The target is a bacteriocin immunity protein from Schleiferilactobacillus.

Target sequence: MSKPSITEQTQALFSDMYTILGPEFPKIRGFLLQAYKDLDRNAPQVIIARLTNTIYQESLGKRPAYPQQFEDDLAALGRLMTSNGYGYVLGYDWRNRYY

Starting antibody Fv, with each chain numbered sequentially: VH: EVQLVESGGGLIQPGGSLRLSCAASGLTISKSGMSWVRQAPGKGLEWVSVINSGGGTYYADSVKGRFTISRDNSKNTLYLQMNSLRAEDTAVYYCARVRSSGQSWGQGTLVTVSS VL: DIQMTQSPSSLSASVGDRVTITCQASQDIVKFLNWYQQKPGKAPKLLIYDSSKLKTGVPSRFSGSGSGTDFTFTISSLQPEDIATYYCQQLLIYILTFGQGTRLEIK

Predicted starting complex, target first:
Amino acid sequence: MSKPSITEQTQALFSDMYTILGPEFPKIRGFLLQAYKDLDRNAPQVIIARLTNTIYQESLGKRPAYPQQFEDDLAALGRLMTSNGYGYVLGYDWRNRYY
Amino acid sequence: EVQLVESGGGLIQPGGSLRLSCAASGLTISKSGMSWVRQAPGKGLEWVSVINSGGGTYYADSVKGRFTISRDNSKNTLYLQMNSLRAEDTAVYYCARVRSSGQSWGQGTLVTVSS
Amino acid sequence: DIQMTQSPSSLSASVGDRVTITCQASQDIVKFLNWYQQKPGKAPKLLIYDSSKLKTGVPSRFSGSGSGTDFTFTISSLQPEDIATYYCQQLLIYILTFGQGTRLEIK
């Protein structure tokens, strides 16, 4: 009916990424679950940036062969950020991550 | 549009073997988690098996050691090899893509295990 | 394994009634729960994902709520075409268990 909020759209993407990503990626699944829970108390742009920086750090050197559907959802998070004027946050503070 | 078409069901005696196929279009099986779900006549849905995009496989306890999920990426087709079939394996078997919001289901193929 | 317990196993209601079905998980599954509708002779159809999110094209009389272990599915005003069996499914653990189902009939 009404347009879903940025938080609702982010929740749907995180849950889909978690479901798609098999148990062979236990660290990334753990970060996704934590990020999903963090959306209850935090602005979605902060959590998206934190998660994407974490995934970037986990992919340094040789990027794992993530499922294509996971990569598509990750790209959708980036588009959600830029379409809402938060593109500057994704790369602004690389230390914003889940380690 | 995603379409999943199951085939290979039929009547088989206990102890027999059967291979089910699920032909996919509108998605790439090698890049998706794929599952088999079954439903015995008049009963509820029961998850059977899943293969993730990385090739990891998982099975319900009721079928471990007897069923094998696999795929042929060149044919974009999912398989379920069912060995040592029992009467309790009688069900409609569905294939489905594993996603939270975008699950797609085939129409099912009936397997009947009866002497 | 996460077991999913639905209540009731069957129910009858009149057109226009509010219908409520519950699903309980044996452990915390956050909001990773889907609701399906299955009409006789048909494949299951996704209605609700992530506990409360309505799939595109699903009528607004359907809704879901809950988190953790206790989840509720509601039809605000029952219609004749809602005769079906309804299932919940958890998606937290990669043994993607379903509830036993709730058969809904019209009086």

All structures here are computer models, and every effect on binding is predicted from them, not measured.

## Design 1: heavy 56

What does serine in place of heavy Gly56 do?

Predicted binding is essentially unchanged. The glycine in this CDR-H2 position has no steady contact with the target, and serine only grazes target Glu24, apparently too lightly to matter. The starting design remains the parent sequence.

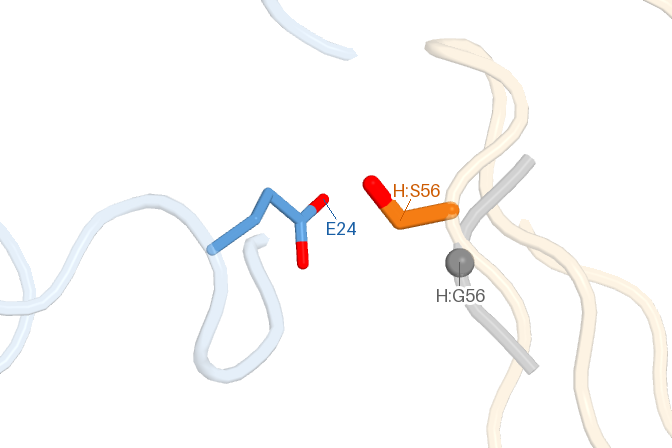
Serine (orange) in place of heavy Gly56 (gray), with target Glu24 (blue). The close-ups each come from a single predicted structure, whose polar contacts are dashed; the text goes by what most predictions agree on, which may be fewer bonds.

## Design 2: heavy 99

How does leucine in place of heavy Arg99 affect binding?

It is predicted to impair binding severely. The CDR-H3 arginine forms salt bridges with target Asp16 and Asp73 and lies against Ile20 and Gln69. With leucine, the antibody cannot be placed reliably on the target, probably because a shorter, uncharged side chain leaves the acidic residues without a partner. Arg99 stays.

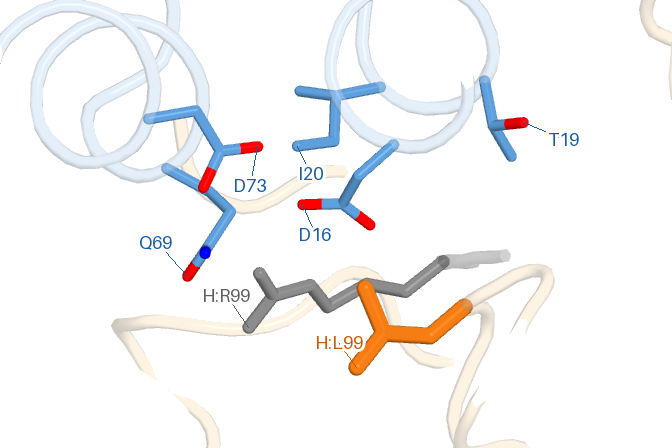
Leucine in place of heavy Arg99, with target Asp16, Thr19, Ile20, Gln69 and Asp73.

## Design 3: light 92

What follows from proline in place of light Leu92?

Predicted binding is far weaker. This CDR-L3 leucine rests against target Tyr18 and Leu33, while its backbone hydrogen-bonds to Tyr18 and Arg29. The proline design has no dependable bound arrangement. Its ring restricts the backbone and may distort a loop that makes direct contacts. The swap is dropped.

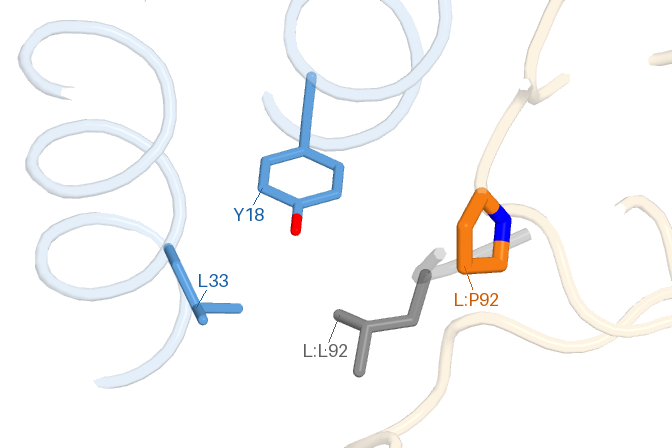
Proline in place of light Leu92, overlaid on the parent's pose, with target Tyr18 and Leu33.

## Design 4: light 94

How does the antibody fare with arginine in place of light Tyr94?

Predicted binding is sharply reduced. The CDR-L3 tyrosine covers target Gly22 and Pro23 and hydrogen-bonds to the backbone of Thr19. Arginine leaves the modelled binding mode uncertain. A flexible, charged chain is probably a poor substitute for a flat ring on this loop, especially near the target's own Arg29. Tyr94 is retained.

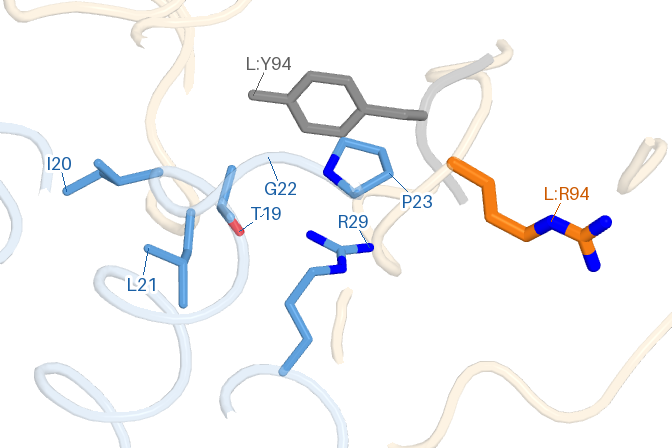
Arginine in place of light Tyr94, overlaid on the parent's pose, with target Thr19 to Pro23 and Arg29.

## Design 5: heavy 33

What is the effect of valine in place of heavy Gly33?

The swap is predicted to improve binding. In CDR-H1, glycine only brushes target Gln69, whereas valine meets Ile20 and forms a backbone hydrogen bond to Gln69. Heavy Ser100 also settles against target Asp16. A small nonpolar side chain may fill a gap here or steady a flexible loop. This design becomes the parent sequence.

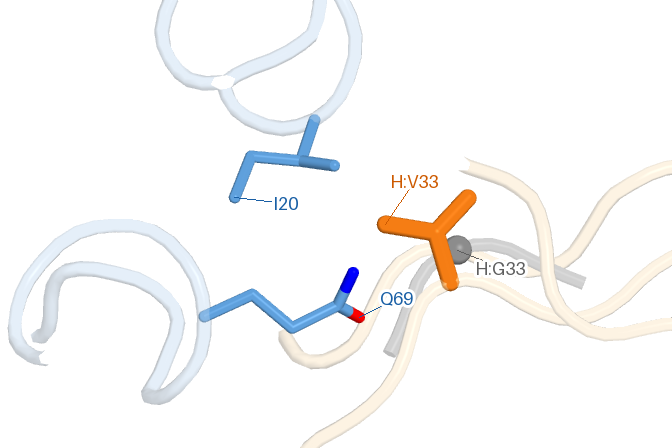
Valine in place of heavy Gly33, with target Ile20 and Gln69.

## Design 6: light 92

What happens with aspartate in place of light Leu92?

This change is predicted to be deleterious. Aspartate forms a salt bridge with target Arg29, but leucine's contact with Tyr18 and its backbone hydrogen bond to Arg29 disappear. Light Tyr94 also shifts its hydrogen bond from the backbone of target Thr19 to that of Gly22. The charge pair seemingly cannot repay the lost nonpolar and backbone contacts, and Leu92 stays.

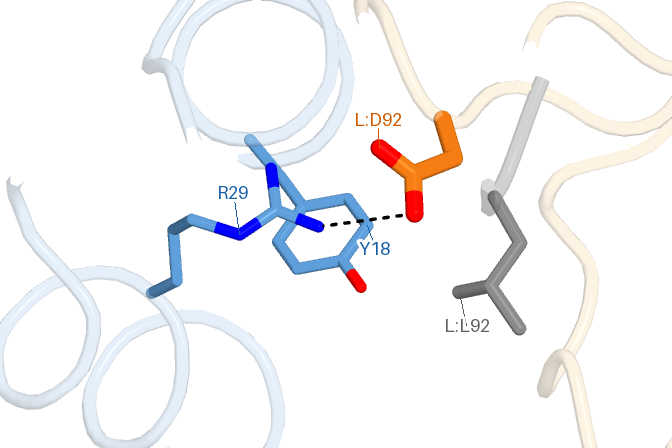
Aspartate in place of light Leu92, with target Tyr18 and Arg29.

## Design 7: light 53

What does tyrosine in place of light Lys53 do?

Predicted binding is weaker. The CDR-L2 lysine hydrogen-bonds to target Gln11 and touches Ala12. Tyrosine keeps a bond to Gln11 and leans on that residue and Glu8, but heavy Ser100 loses a hydrogen bond and close contact with target Asp16. Although heavy Ser32 gains a bond to target Gln69, that loss, or the removal of positive charge near Glu8, may count for more. The parent sequence stands.

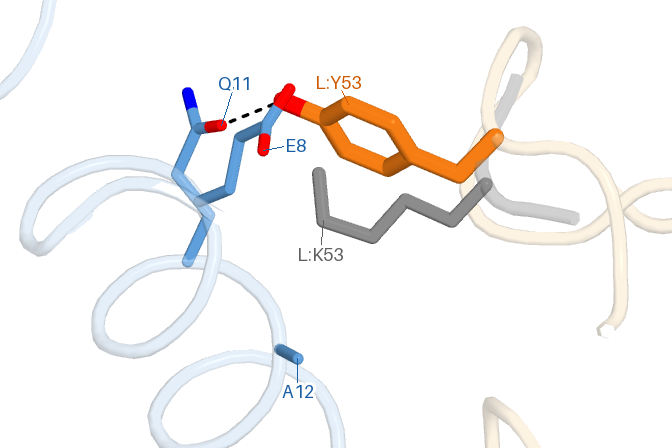
Tyrosine in place of light Lys53, with target Glu8, Gln11 and Ala12.

## Design 8: both chains

What results from combining arginine in place of heavy Lys31, tyrosine in place of heavy Ser100, methionine in place of light Leu91 and phenylalanine in place of light Tyr94?

Together they are predicted to impair binding greatly, and no trustworthy complex emerges. In the parent, Lys31 touches target Gln68, Ser100 sits close to Ser15 and hydrogen-bonds to Asp16, and Leu91 skims Thr19. Tyr94 bonds to the Thr19 backbone through a hydroxyl that phenylalanine lacks. Crowding at heavy 100 is another possible cause, but no single swap can be blamed. None is kept.

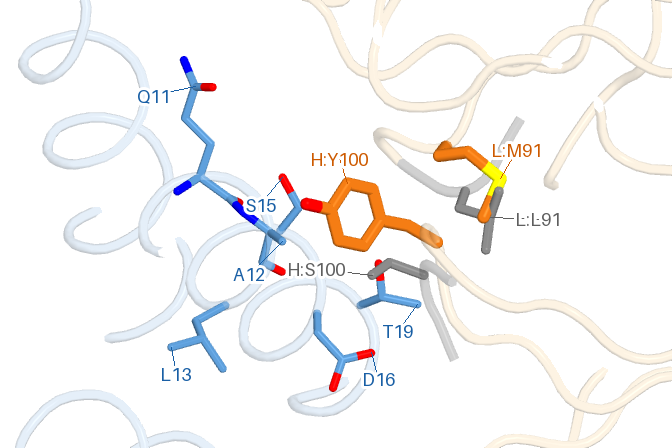
Tyrosine in place of heavy Ser100 and methionine in place of light Leu91, with target Gln11, Ala12, Leu13, Ser15, Asp16 and Thr19.

## Design 9: heavy 52

How does tyrosine in place of heavy Asn52 affect binding?

Predicted binding is stronger. The CDR-H2 asparagine hydrogen-bonds to target Glu24, whereas tyrosine spreads across Ile20, Leu21, Gly22 and Pro23. This largely nonpolar stretch plausibly suits a broad ring.

Nearby, heavy Arg99 draws against target Asp16 and heavy Ser53 leaves Pro67. Light Tyr94 meets target Arg29 and moves its hydrogen bond from the Thr19 backbone to that of Gly22. Tyr52 joins Val33 in the new parent sequence.

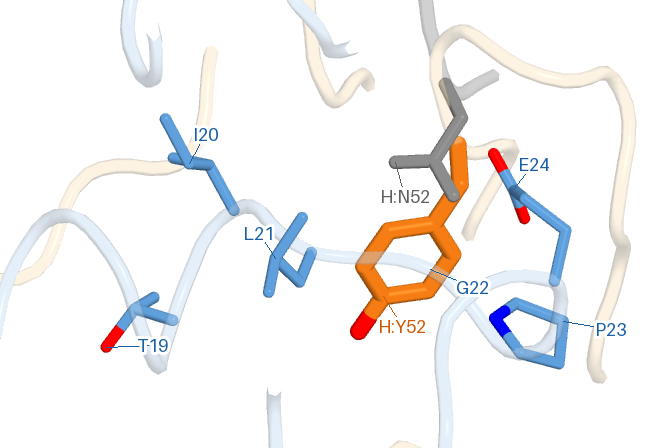
Tyrosine in place of heavy Asn52, with target Thr19 to Glu24.

## Design 10: light 53

What comes of arginine in place of light Lys53?

The swap is predicted to be neutral. Arginine preserves lysine's hydrogen bond to target Gln11 and also reaches Glu8, touching it and bonding to its backbone. Since tyrosine also reaches Gln11 yet fares worse, a long, positive side chain may be what suits this site. Lys53 remains.

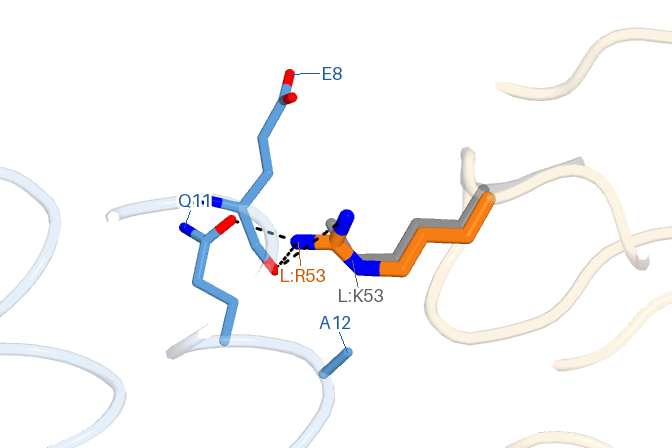
Arginine in place of light Lys53, with target Glu8, Gln11 and Ala12.

## Design 11: both chains

What is the joint effect of serine in place of heavy Gly56, isoleucine in place of heavy Tyr58, glycine in place of heavy Ser100 and aspartate in place of light Ile93?

Predicted binding is improved. Ser56 lies against target Pro23, which glycine only skimmed, and hydrogen-bonds to Glu24. Ile58 makes less contact with Pro23 than tyrosine did. Gly100 gives up serine's side-chain contacts around target Ser15 and Asp16 but retains the backbone hydrogen bond to Asp16. Asp93, like isoleucine, hardly reaches target Arg29, and light Tyr94 loses its bond to the Gly22 backbone.

The new bond to Glu24 may help, but Ser56 alone was predicted to be neutral in the starting design, so the credit cannot be divided. All four swaps enter the parent sequence.

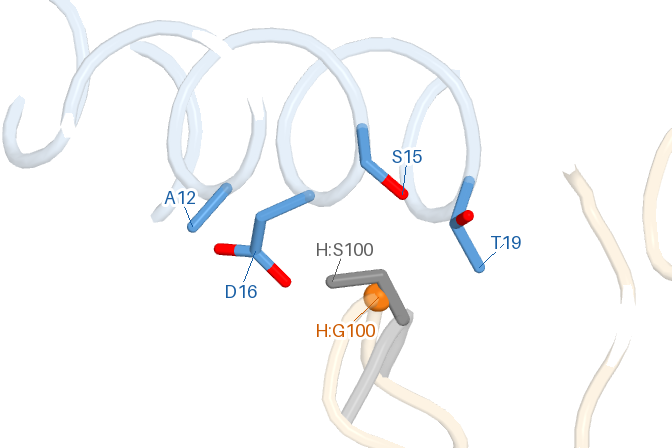
Glycine in place of heavy Ser100, with target Ala12, Ser15, Asp16 and Thr19.

## Design 12: light 92

How does the antibody fare with valine in place of light Leu92?

Predicted binding is about the same. Valine loses touch with target Leu33 but still rests on Tyr18 and keeps the backbone hydrogen bonds to Tyr18 and Arg29. Light Asp28 also gains a salt bridge with target Lys37. Alongside proline and aspartate, this suggests a need for a nonpolar side chain that preserves the backbone contacts. The parent keeps Leu92.

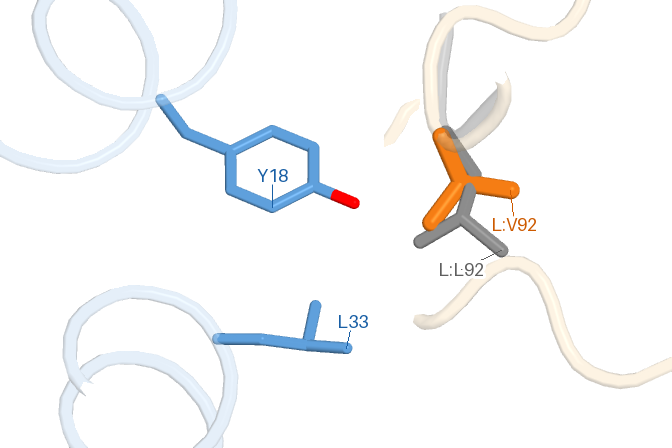
Valine in place of light Leu92, with target Tyr18 and Leu33.

## Design 13: both chains

What happens with asparagine in place of heavy Ser56, arginine in place of light Lys53, isoleucine in place of light Asp93 and arginine in place of light Tyr94?

Predicted binding is reduced. Asn56 stays against target Pro23 but loses the bond to Glu24, while Arg53 again reaches Glu8 and Gln11. Ile93 and Arg94 make no lasting target contact, forfeiting tyrosine's cover of Gly22, Pro23 and Arg29 and its hydrogen bond to Arg29. Heavy Tyr52 also leaves target Ile20, and light Leu92 loses its backbone bond to Arg29.

Given design 4, Arg94 is the likeliest cause, though it is not isolated here. The set is discarded.

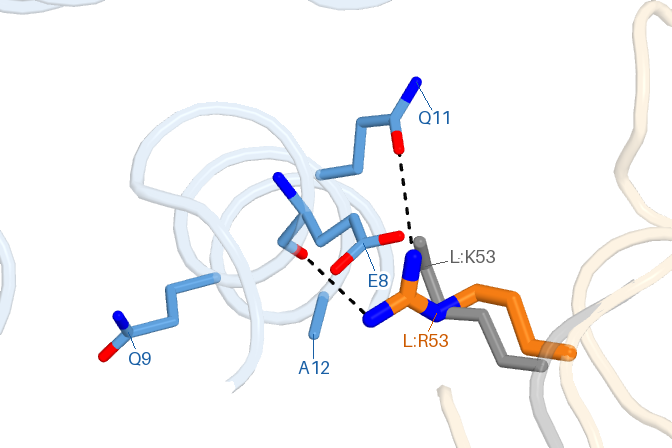
Arginine in place of light Lys53, with target Glu8, Gln9, Gln11 and Ala12.

## Design 14: heavy 33

What does tryptophan in place of heavy Val33 do?

It is predicted to be strongly deleterious. Valine touches target Ile20, whereas tryptophan lands on Thr19. Heavy Tyr52 loses target Ile20, heavy Arg99 loses Gln69, and heavy Gly100 loses its backbone bond to Asp16. The large ring probably wedges its neighbors away from the target. Val33 stays.

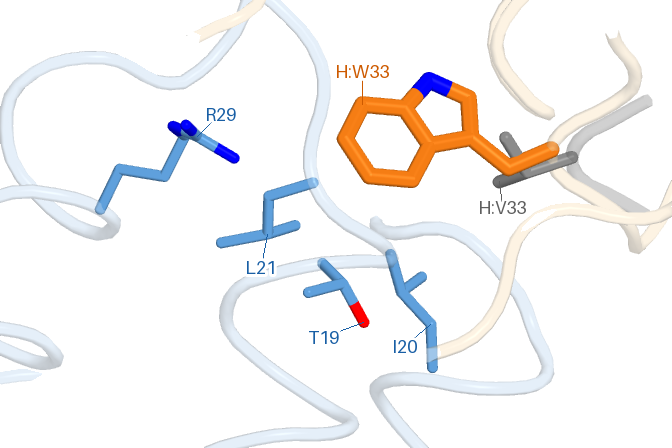
Tryptophan in place of heavy Val33, with target Thr19, Ile20, Leu21 and Arg29.

## Design 15: heavy 52

What follows from aspartate in place of heavy Tyr52?

Predicted binding is much weaker. The ring's contacts along target Ile20 to Pro23 vanish, and aspartate brings a negative charge close to Glu24, which loses its hydrogen bond with heavy Ser56. Heavy Lys31 and Ser53 pick up target Gln68 and Pro67, respectively, but lost packing and charge repulsion probably outweigh this. Tyr52 is retained.

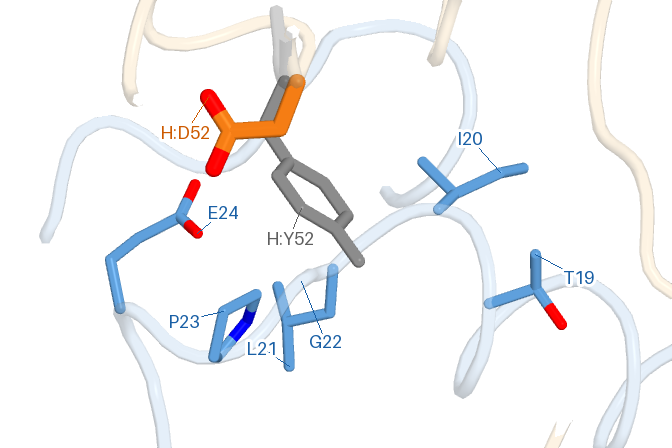
Aspartate in place of heavy Tyr52, with target Thr19 to Glu24.

## Design 16: heavy 33

What is the effect of alanine in place of heavy Val33?

Predicted binding is effectively unchanged. Alanine makes much lighter contact with target Ile20, but heavy Lys31 meets target Gln68 with a backbone-to-backbone hydrogen bond, and heavy Ser53 touches Pro67. These gains may compensate, or a small side chain may simply be enough. The parent sequence is left as it is.

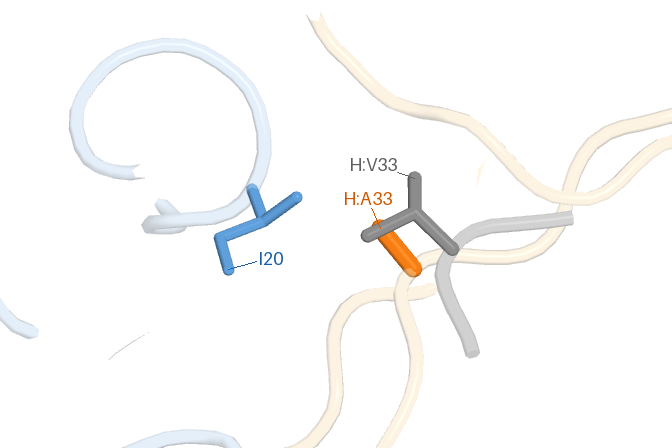
Alanine in place of heavy Val33, with target Ile20.

## What the predictions favor

Design 11 is the best overall, with a confidently modelled interface and far stronger predicted binding than the start. It carries heavy Val33, Tyr52, Ser56, Ile58 and Gly100, and light Asp93.

Final sequence: VH: EVQLVESGGGLIQPGGSLRLSCAASGLTISKSVMSWVRQAPGKGLEWVSVIYSGGSTIYADSVKGRFTISRDNSKNTLYLQMNSLRAEDTAVYYCARVRGSGQSWGQGTLVTVSS VL: DIQMTQSPSSLSASVGDRVTITCQASQDIVKFLNWYQQKPGKAPKLLIYDSSKLKTGVPSRFSGSGSGTDFTFTISSLQPEDIATYYCQQLLDYILTFGQGTRLEIK

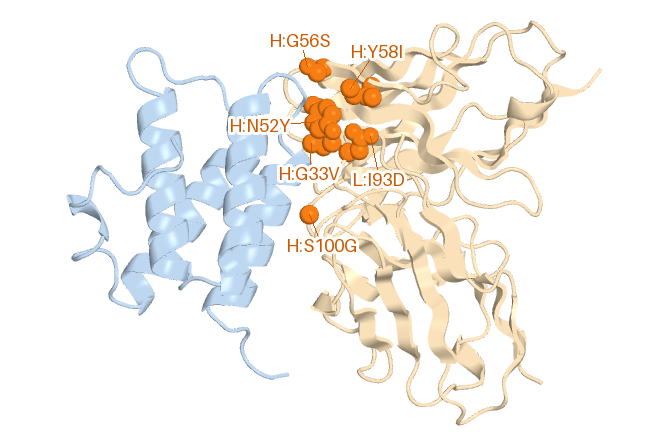
The final complex, with the target pale blue, the antibody pale orange and side chains that differ from the start as orange spheres.

In the heavy chain, the predictions favor arginine at 99 to pair with target Asp16, tyrosine at 52 across target Ile20 to Pro23, and valine or alanine at 33 beside target Ile20. Heavy Ser56 and Gly100 hydrogen-bond to target Glu24 and Asp16, respectively, but are favored only as part of a group.

In the light chain, they favor tyrosine at 94 over target Gly22, Pro23 and Arg29, leucine or valine at 92 against target Tyr18, and lysine or arginine at 53 near target Gln11. Light Val30, Lys31 and Phe32 gather around target Tyr36, and light Asp50 bonds to target Ser15, though these positions are untested.

The predictions argue against losing the charge at heavy 99, a bulky ring at heavy 33, an acid at heavy 52, proline or aspartate at light 92, arginine at light 94 and tyrosine at light 53. A new salt bridge or hydrogen bond is not enough by itself: the favored side chains fit their patch of the target while leaving the main neighboring contacts in place.